# Reading a nanobody interface on a DUF4253 domain

The surface this nanobody covers combines a patch of β-strands, the faces of neighbouring helices and several loop segments, including both ends of the chain. It belongs to our target, a DUF4253 domain-containing protein, and offers a mixture of aromatic, aliphatic and acidic side chains.

Target sequence: MEWTAAIADLDAAGFPMLCALTPYGDAVFNQRQMPLLLAELDRLPAACGGEWVAQARELCQVVERGSHLYLWFLGD

Starting nanobody (VHH, 123 residues): QVQLVETGGGLVQAGGSLRLSCAASGSTFSSYPMGWFRQAPGKEREFVATISRSRGSAYYADSVKGRFTISRDNGKNMVYLQMHSLKPEDTAIYYCAAAKDFLSDHPAGYDYWGQGTQVTVSS

Structure prediction before any mutation:
Amino acid sequence: MEWTAAIADLDAAGFPMLCALTPYGDAVFNQRQMPLLLAELDRLPAACGGEWVAQARELCQVVERGSHLYLWFLGD
Amino acid sequence: QVQLVETGGGLVQAGGSLRLSCAASGSTFSSYPMGWFRQAPGKEREFVATISRSRGSAYYADSVKGRFTISRDNGKNMVYLQMHSLKPEDTAIYYCAAAKDFLSDHPAGYDYWGQGTQVTVSS
């Protein structure tokens, strides 16, 4: 999972939603949380970026515009 | 980088059971969360179930909870959908899908798709 390594050193004060992600559990976000998650993704340092960020942003926009949709980060 | 092929569809009577299989080939199968979607004629592709890489978590659409079970066998690169108590409303083409990093109950969360297998439930 690309996102686990990328977010490992983020400050929780600046990235409360991303820092809640874990490879050992699941995180579930509803459509109302998408603007906040998008803002965190937009604030990521370039060193944390990559294809996963672009994919995450695109999916957040789809979920935000939808009806009763969710976004999941499924761990193991 | 992963190819998905669904099998096991067919005609079944209402109340019956069917097991769908999804064979994965290509890259490391165990690296992907997997899901099932379905599409009835004239409707959009709808979420059915998803499973984490290690089988630790599974999520289901409300319409199939208690009747369908998703499972996976990482040693054989297979994902399964066991369907019980089938209803005519379950008639659809069923698609296996794989995600890289994130999932959703929307199709946009999935990066790789099979070609689908038809399930027809007669009343």
């Amino acid at each position: 999972m690309e996102w686990t390594a990328a977010i490992a050193d983020l400050d929780a004060a600046g990235f409360p939603m991303l820092c809640a992600l874990t490879p050992y559990g699941d995180a579930v976000f509803n459509q109302r949380q998408m603007p906040l998650l998008l803002a965190e993704l937009d604030r990521l340092p370039a060193a944390c970026g990559g294809e996963w960020v672009a994919q995450a942003r695109e999916l957040c926009q789809v979920v935000e515009r939808g009806s009763h949709l969710y976004l999941w980060f499924l761990g193991d | 980088q992963v190819q998905l092929v669904e099998t096991g569809g067919g005609l079944v009577q209402a109340g019956g059971s069917l097991r769908l299989s999804c064979a994965a080939s290509g890259s490391t199968f165990s690296s992907y969360p997997m899901g099932w979607f379905r599409q009835a004629p004239g409707k959009e592709r709808e979420f059915v179930a998803t499973i984490s890489r290690s089988r630790g978590s599974a999520y289901y659409a409300d319409s199939v909870k208690g009747r369908f079970t998703i499972s996976r066998d990482n040693g054989k690169n297979m994902v399964y959908l066991q369907m019980h108590s089938l209803k005519p409303e379950d008639t659809a083409i069923y698609y296996c899908a794989a995600a890289k990093d994130f999932l959703s109950d929307h199709p946009a969360g999935y990066d790789y798709w099979g070609q689908g297998t038809q399930v027809t439930v007669s009343s």

All structures here are computed, and the effect of each mutation is inferred from a model's assessment of the interface, with nothing measured. Residues are numbered sequentially along each chain, without an antibody numbering scheme. Each mutant is made from, and compared with, the incumbent, meaning the best design so far. The first incumbent is the starting nanobody, which the model cannot place on the target with confidence.

## 1. Ala108Leu

The binder bearing Ala108Leu is predicted to stick to the target less well than the incumbent. The mutation puts a larger hydrophobic side chain in CDR3. Neither design docks reliably, so no contacts explain the loss. Ala108 stays.

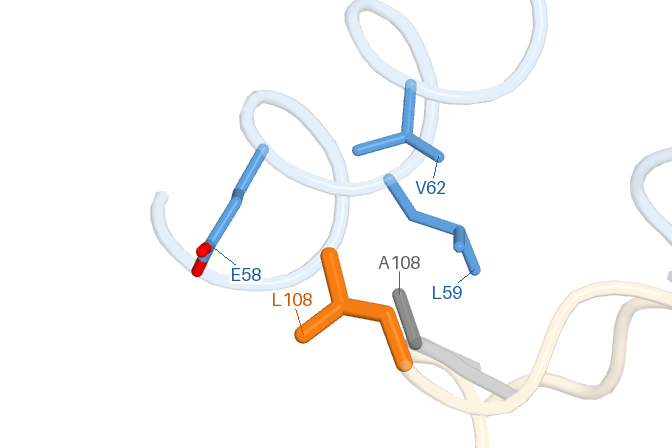
Ala108Leu with target Glu58, Leu59 and Val62; in all close-ups the old side chain is gray, the new one orange and target residues blue. Dashes in these pictures mark polar contacts in a single prediction; the text counts only contacts that most of the models share.

## 2. Ser57His

With Ser57His, the binder likely ranks below the incumbent. A small CDR2 hydroxyl gives way to an imidazole ring, which needs more room and has a different hydrogen-bonding geometry. With both poses uncertain, we cannot say whether either difference matters. Ser57 is kept.

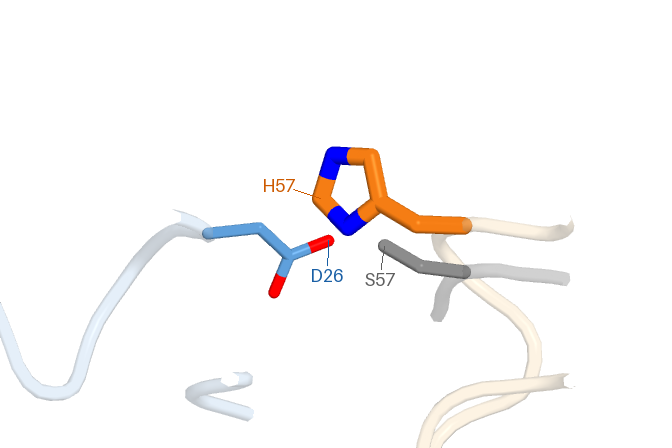
Ser57His with target Asp26.

## 3. Ser104Leu

Following Ser104Leu, the binder is expected to bind about as strongly as before. This CDR3 position becomes both larger and more hydrophobic, yet the placement on the target remains unresolved. The mutation is not carried forward.

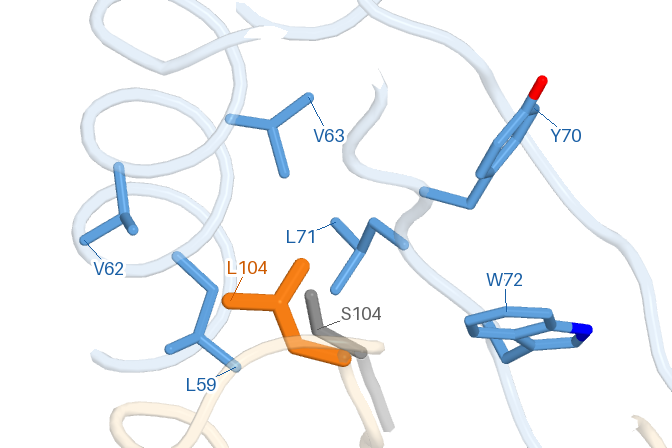
Ser104Leu with target Leu59, Val62, Val63 and Trp72.

## 4. Arg53Asp

Arg53Asp is expected to lower affinity for the target. It replaces a long, positive side chain in CDR2 with a short, negative one. The target is acidic overall, so repulsion is a reasonable guess, though there is no trustworthy pose to check it against. Arg53 remains.

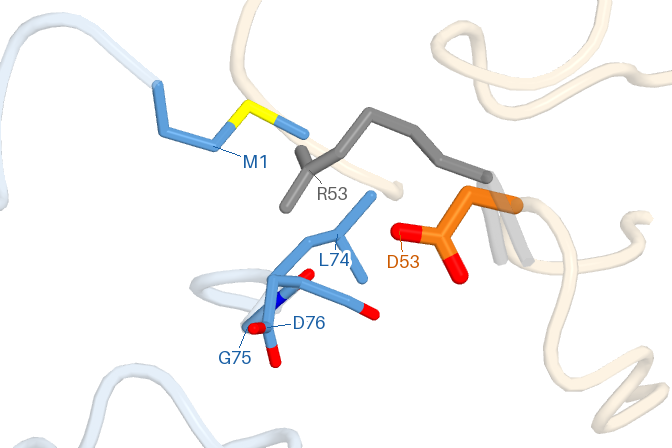
Arg53Asp with target Met1, Leu74 and Asp76.

## 5. Ser104Ala

Ser104Ala is predicted to enhance affinity, and this mutant becomes the incumbent. Where the serine design had no dependable pose, we now have one, with binder Ala104 resting against Leu59 on a target helix.

Compare mutant 3. Alanine and leucine both remove the hydroxyl, but only alanine helps. We can infer that the site suits a side chain that is both nonpolar and small, with leucine's bulk perhaps cancelling the benefit.

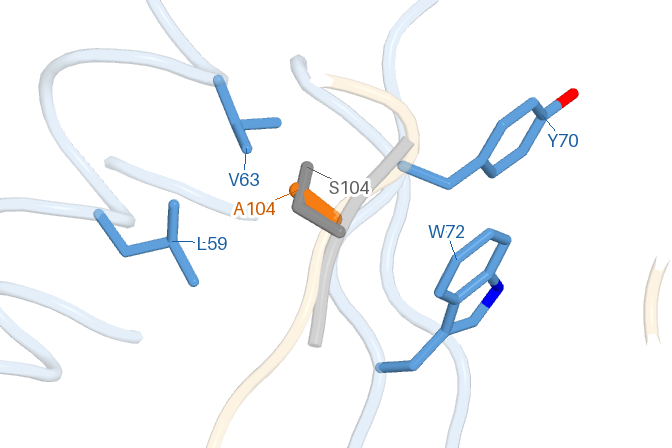
Ser104Ala with target Leu59, Val63, Tyr70 and Trp72.

## 6. Phe102Asp

The binder bearing Phe102Asp is predicted to stick far less well than the incumbent. In CDR3, Phe102 lies against target Trp52, Ala56 and Phe73; with aspartate, the model no longer settles on a pose. Aspartate holds its charge close to the backbone and has little hydrocarbon to offer these nonpolar neighbours, which may account for the loss. The incumbent stands.

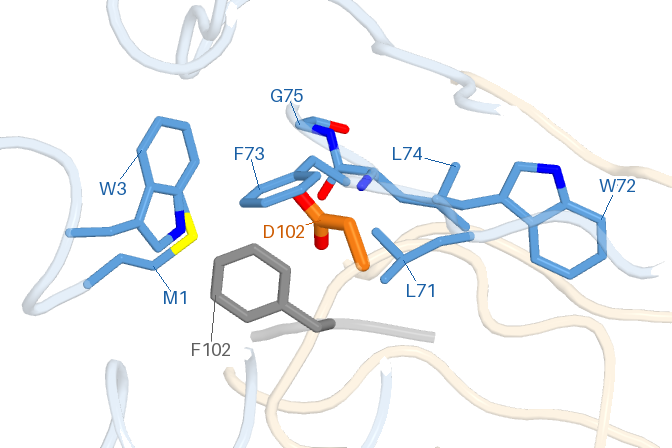
Phe102Asp, laid onto the earlier design's pose, with target Trp3, Leu71, Trp72 and Phe73.

## 7. Gly109Trp

With Gly109Trp, the binder likely ranks far below the incumbent. Gly109 in CDR3 only grazes target Leu59, and the tryptophan mutant cannot be docked with confidence. A light contact need not mean spare room: the indole may crowd the helix, or the loop may need a backbone conformation that glycine adopts most easily. We keep Gly109.

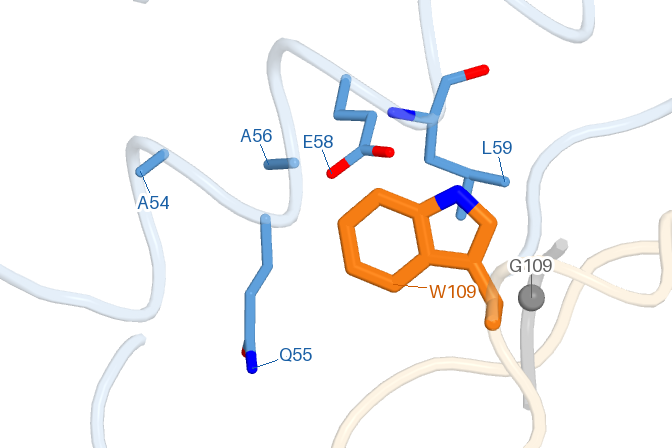
Gly109Trp with target Gln55, Ala56, Glu58 and Leu59.

## 8. Arg53Glu

Following Arg53Glu, modelled binding is much weaker. In the incumbent, binder Arg53 lies against target Met1 and hydrogen-bonds to the backbone of Leu74. Glutamate leaves the pose uncertain.

Both acids have now fared badly here. Neither can donate a hydrogen bond as arginine does, and both would bring negative charge near the target's acidic C-terminus, so either effect could contribute. Arg53 stays.

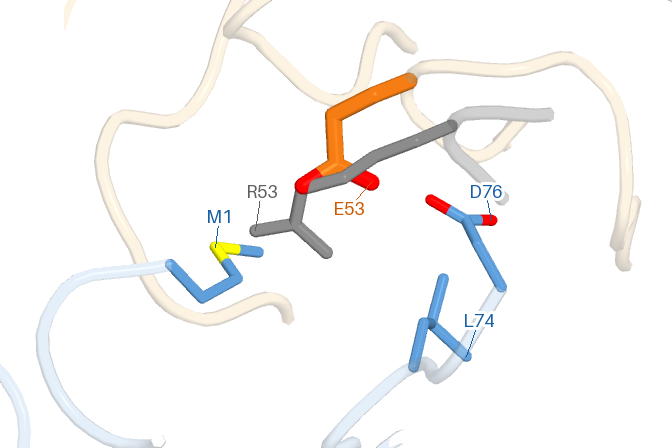
Arg53Glu with target Met1, Leu74 and Asp76.

## 9. Leu103Asp

Leu103Asp is expected to lower affinity. Binder Leu103, in CDR3, does two jobs: its backbone hydrogen-bonds to the backbone of target Trp72, and it nestles against Trp72 and Leu74. The mutant has no reliable placement. Aspartate could in principle still make the backbone bond, so the likelier problem is a charge replacing hydrophobic contact with the strand. Leu103 is retained.

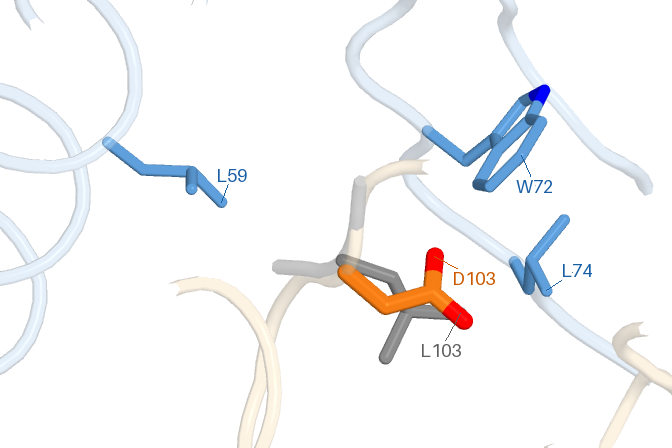
Leu103Asp with target Leu59, Trp72 and Leu74.

## 10. Asp105Asn

Asp105Asn is predicted to be affinity-enhancing, and it joins Ser104Ala in the incumbent. Binder Asp105, in CDR3, touches target Leu69 and Trp72 and hydrogen-bonds to the backbone of Tyr70. Asparagine keeps all of this and adds a hydrogen bond to the backbone of His68.

The two side chains have nearly the same shape, but the amide is neutral and can donate as well as accept hydrogen bonds. That plausibly suits a site lined with backbone groups and hydrophobic side chains.

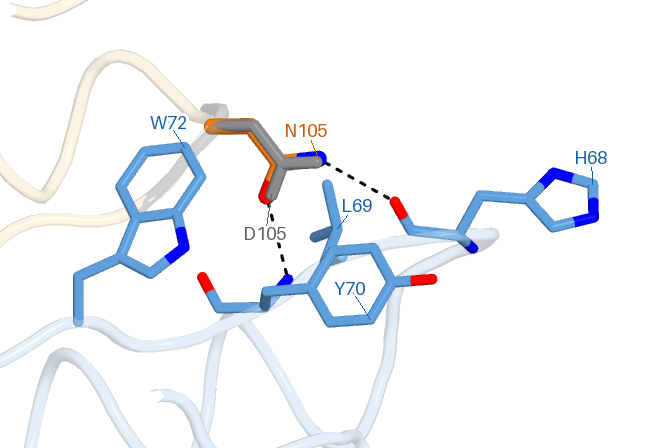
Asp105Asn with target His68, Leu69, Tyr70 and Trp72.

## 11. Ser54Asn

The binder bearing Ser54Asn is predicted to stick about as well as the incumbent. Ser54 in CDR2 hydrogen-bonds through its backbone to target Asp76, whereas asparagine merely brushes that residue. Meanwhile, binder Phe102 gains contacts with target Leu21 and Leu71. The changes may offset each other, or the bond may contribute little. Ser54 is kept.

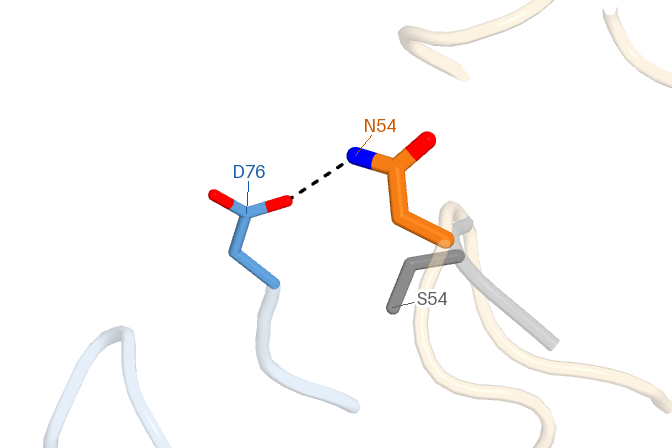
Ser54Asn with target Asp76.

## 12. Tyr110Ile

With Tyr110Ile, the binder likely ranks alongside the incumbent. Tyr110 in CDR3 has only a glancing contact with target Trp72, and isoleucine makes no consistent contact. Target Leu74 also exchanges partners, losing binder Ser52 and gaining Pro33. The tyrosine ring appears to add little to the interface, but replacing it brings no gain, so it stays.

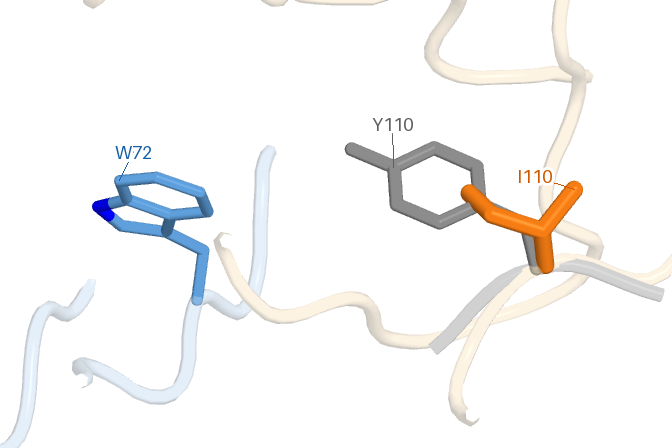
Tyr110Ile with target Trp72.

## 13. Tyr59Val

Following Tyr59Val, the binder is predicted to bind more weakly. Tyr59 in CDR2 hydrogen-bonds to target Asp26 and covers Val28, Trp72 and Leu74. Valine, shorter and without a hydroxyl, reaches only Trp72.

The effects spread. Binder Phe47 loses target Trp72, binder Arg53 loses its bond to the Leu74 backbone, and binder Asp101 loses target Trp3, although Phe102 picks up target Gln55. Tyrosine seems to help seat the binder on the strands, and we keep it.

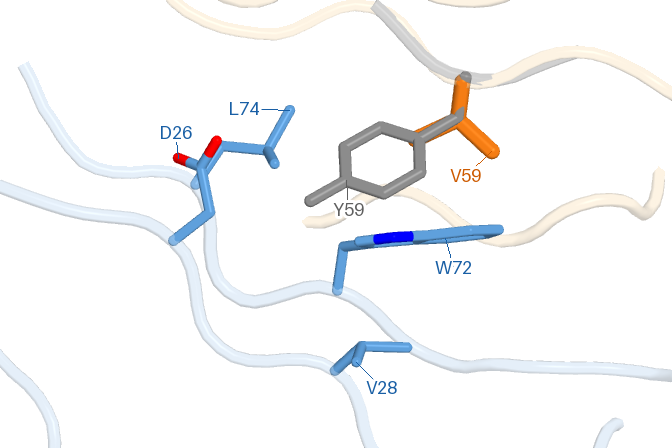
Tyr59Val with target Asp26, Val28, Trp72 and Leu74.

## 14. Asn105Gly

Asn105Gly is expected to lower affinity. The hydrogen bonds from binder Asn105 to the backbone of target His68 and Tyr70 disappear, leaving only faint contact with Leu69, Tyr70 and Trp72. Binder Ser52 also loses touch with target Leu74. Glycine is neutral too, so, read with mutant 10, this suggests that the amide itself contributes, beyond the mere absence of charge. Asn105 remains.

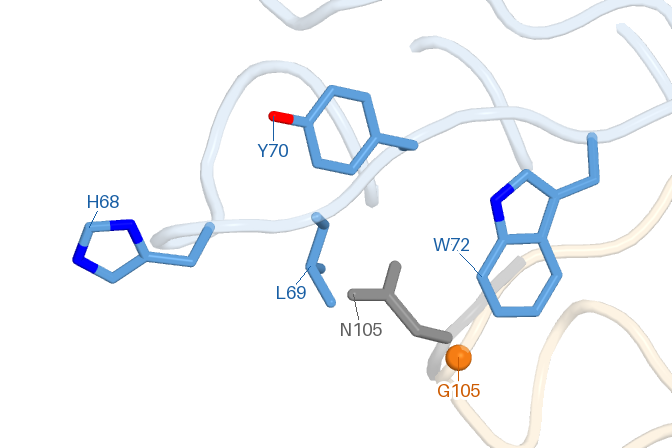
Asn105Gly with target His68, Leu69, Tyr70 and Trp72.

## 15. Phe102Glu

Phe102Glu is predicted to be strongly affinity-enhancing, and this mutant becomes the incumbent. Binder Phe102 contacts target Trp3, Trp52, Ala56 and Phe73. Glutamate keeps Ala56 and Phe73, gives up both tryptophans, and adds contact with Gln55 and a hydrogen bond to the Ala56 backbone.

Next door, binder Asp101 gains contact with target Trp52 and a hydrogen bond to the Glu2 backbone. At target Leu74, binder Pro33 gains a contact while Arg53 loses its hydrogen bond.

Why should glutamate help when aspartate did so poorly in mutant 6? Its extra methylene may supply nonpolar contact while letting the carboxylate reach a partner. This is only an inference, especially as aspartate was tried before Asp105Asn removed a nearby negative charge.

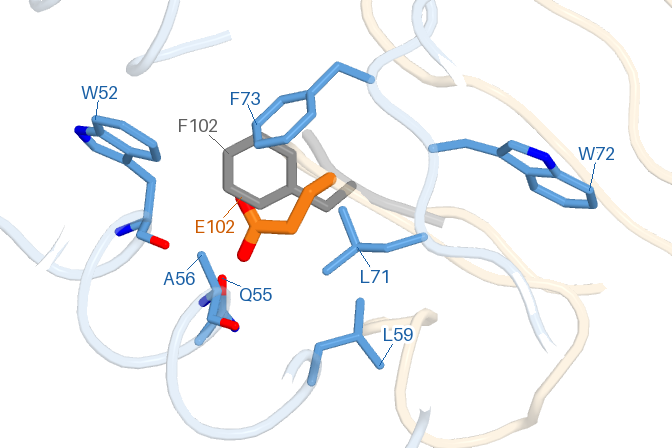
Phe102Glu with target Trp52, Gln55, Ala56 and Phe73.

## 16. Gly109Ile

The binder bearing Gly109Ile is predicted to stick far less well than the incumbent. Glycine's slight contact with target Leu59 gives way to an unresolved pose. Isoleucine would seem a natural partner for leucine, but like tryptophan it adds bulk and restricts the backbone. Either could explain both results, and Gly109 stays.

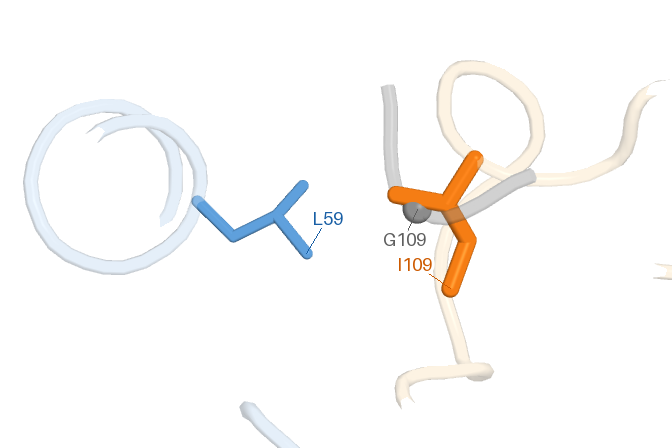
Gly109Ile with target Leu59.

## 17. Leu103Pro

With Leu103Pro, the binder likely ranks far below the incumbent. Leucine's backbone bond to target Trp72 and its contacts with Trp72 and Leu74 are replaced by a pose too uncertain to read. Proline lacks a backbone NH and fits poorly into strand-like pairing. Together with mutant 9, this suggests that both the main chain and the side chain matter here. Leu103 is kept.

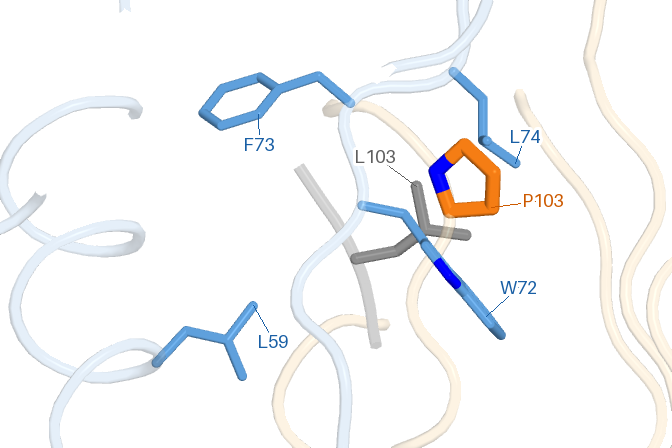
Leu103Pro, laid onto the earlier design's pose, with target Leu59, Trp72, Phe73 and Leu74.

## The final design and what the target wants

The best design is mutant 15, carrying Phe102Glu, Ser104Ala and Asp105Asn, all in CDR3. Its predicted binding is far better than that of the starting nanobody, and its interface is modelled with confidence.

Final sequence: QVQLVETGGGLVQAGGSLRLSCAASGSTFSSYPMGWFRQAPGKEREFVATISRSRGSAYYADSVKGRFTISRDNGKNMVYLQMHSLKPEDTAIYYCAAAKDELANHPAGYDYWGQGTQVTVSS

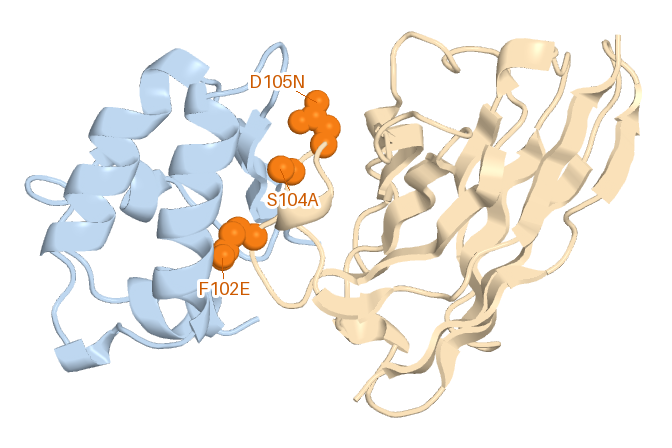
The whole final complex, with the target pale blue, the binder pale orange and the side chains that differ from the start as orange spheres.

The predictions favor a binder that covers target Trp72 and Leu74. Binder Leu103 does so with a hydrophobic side chain and a backbone hydrogen bond, and Tyr59 with an aromatic ring whose hydroxyl can reach target Asp26. Binder Pro33, Phe47 and Thr50 surround this patch, though they were never varied.

Along CDR3, the predictions favor glutamate at 102 for target Gln55, Ala56 and Phe73, a small nonpolar residue at 104 against Leu59, and a neutral amide at 105 for the backbone of His68 and Tyr70. The final model also shows an untested salt bridge from binder Lys100 to target Glu51, and a hydrogen bond from binder Asp111 to target Gln55.

Elsewhere in the binder, they favor keeping Arg53, Ser57, Ala108 and Gly109, while positions 54 and 110 each tolerate the one replacement tried. What they disfavor is an acid at 53 or 103, proline at 103, bulk at 109, and shortening Tyr59 to valine or Asn105 to glycine. Aspartate at 102 also fares poorly in the one background tried, so it should not be assumed to stand in for glutamate.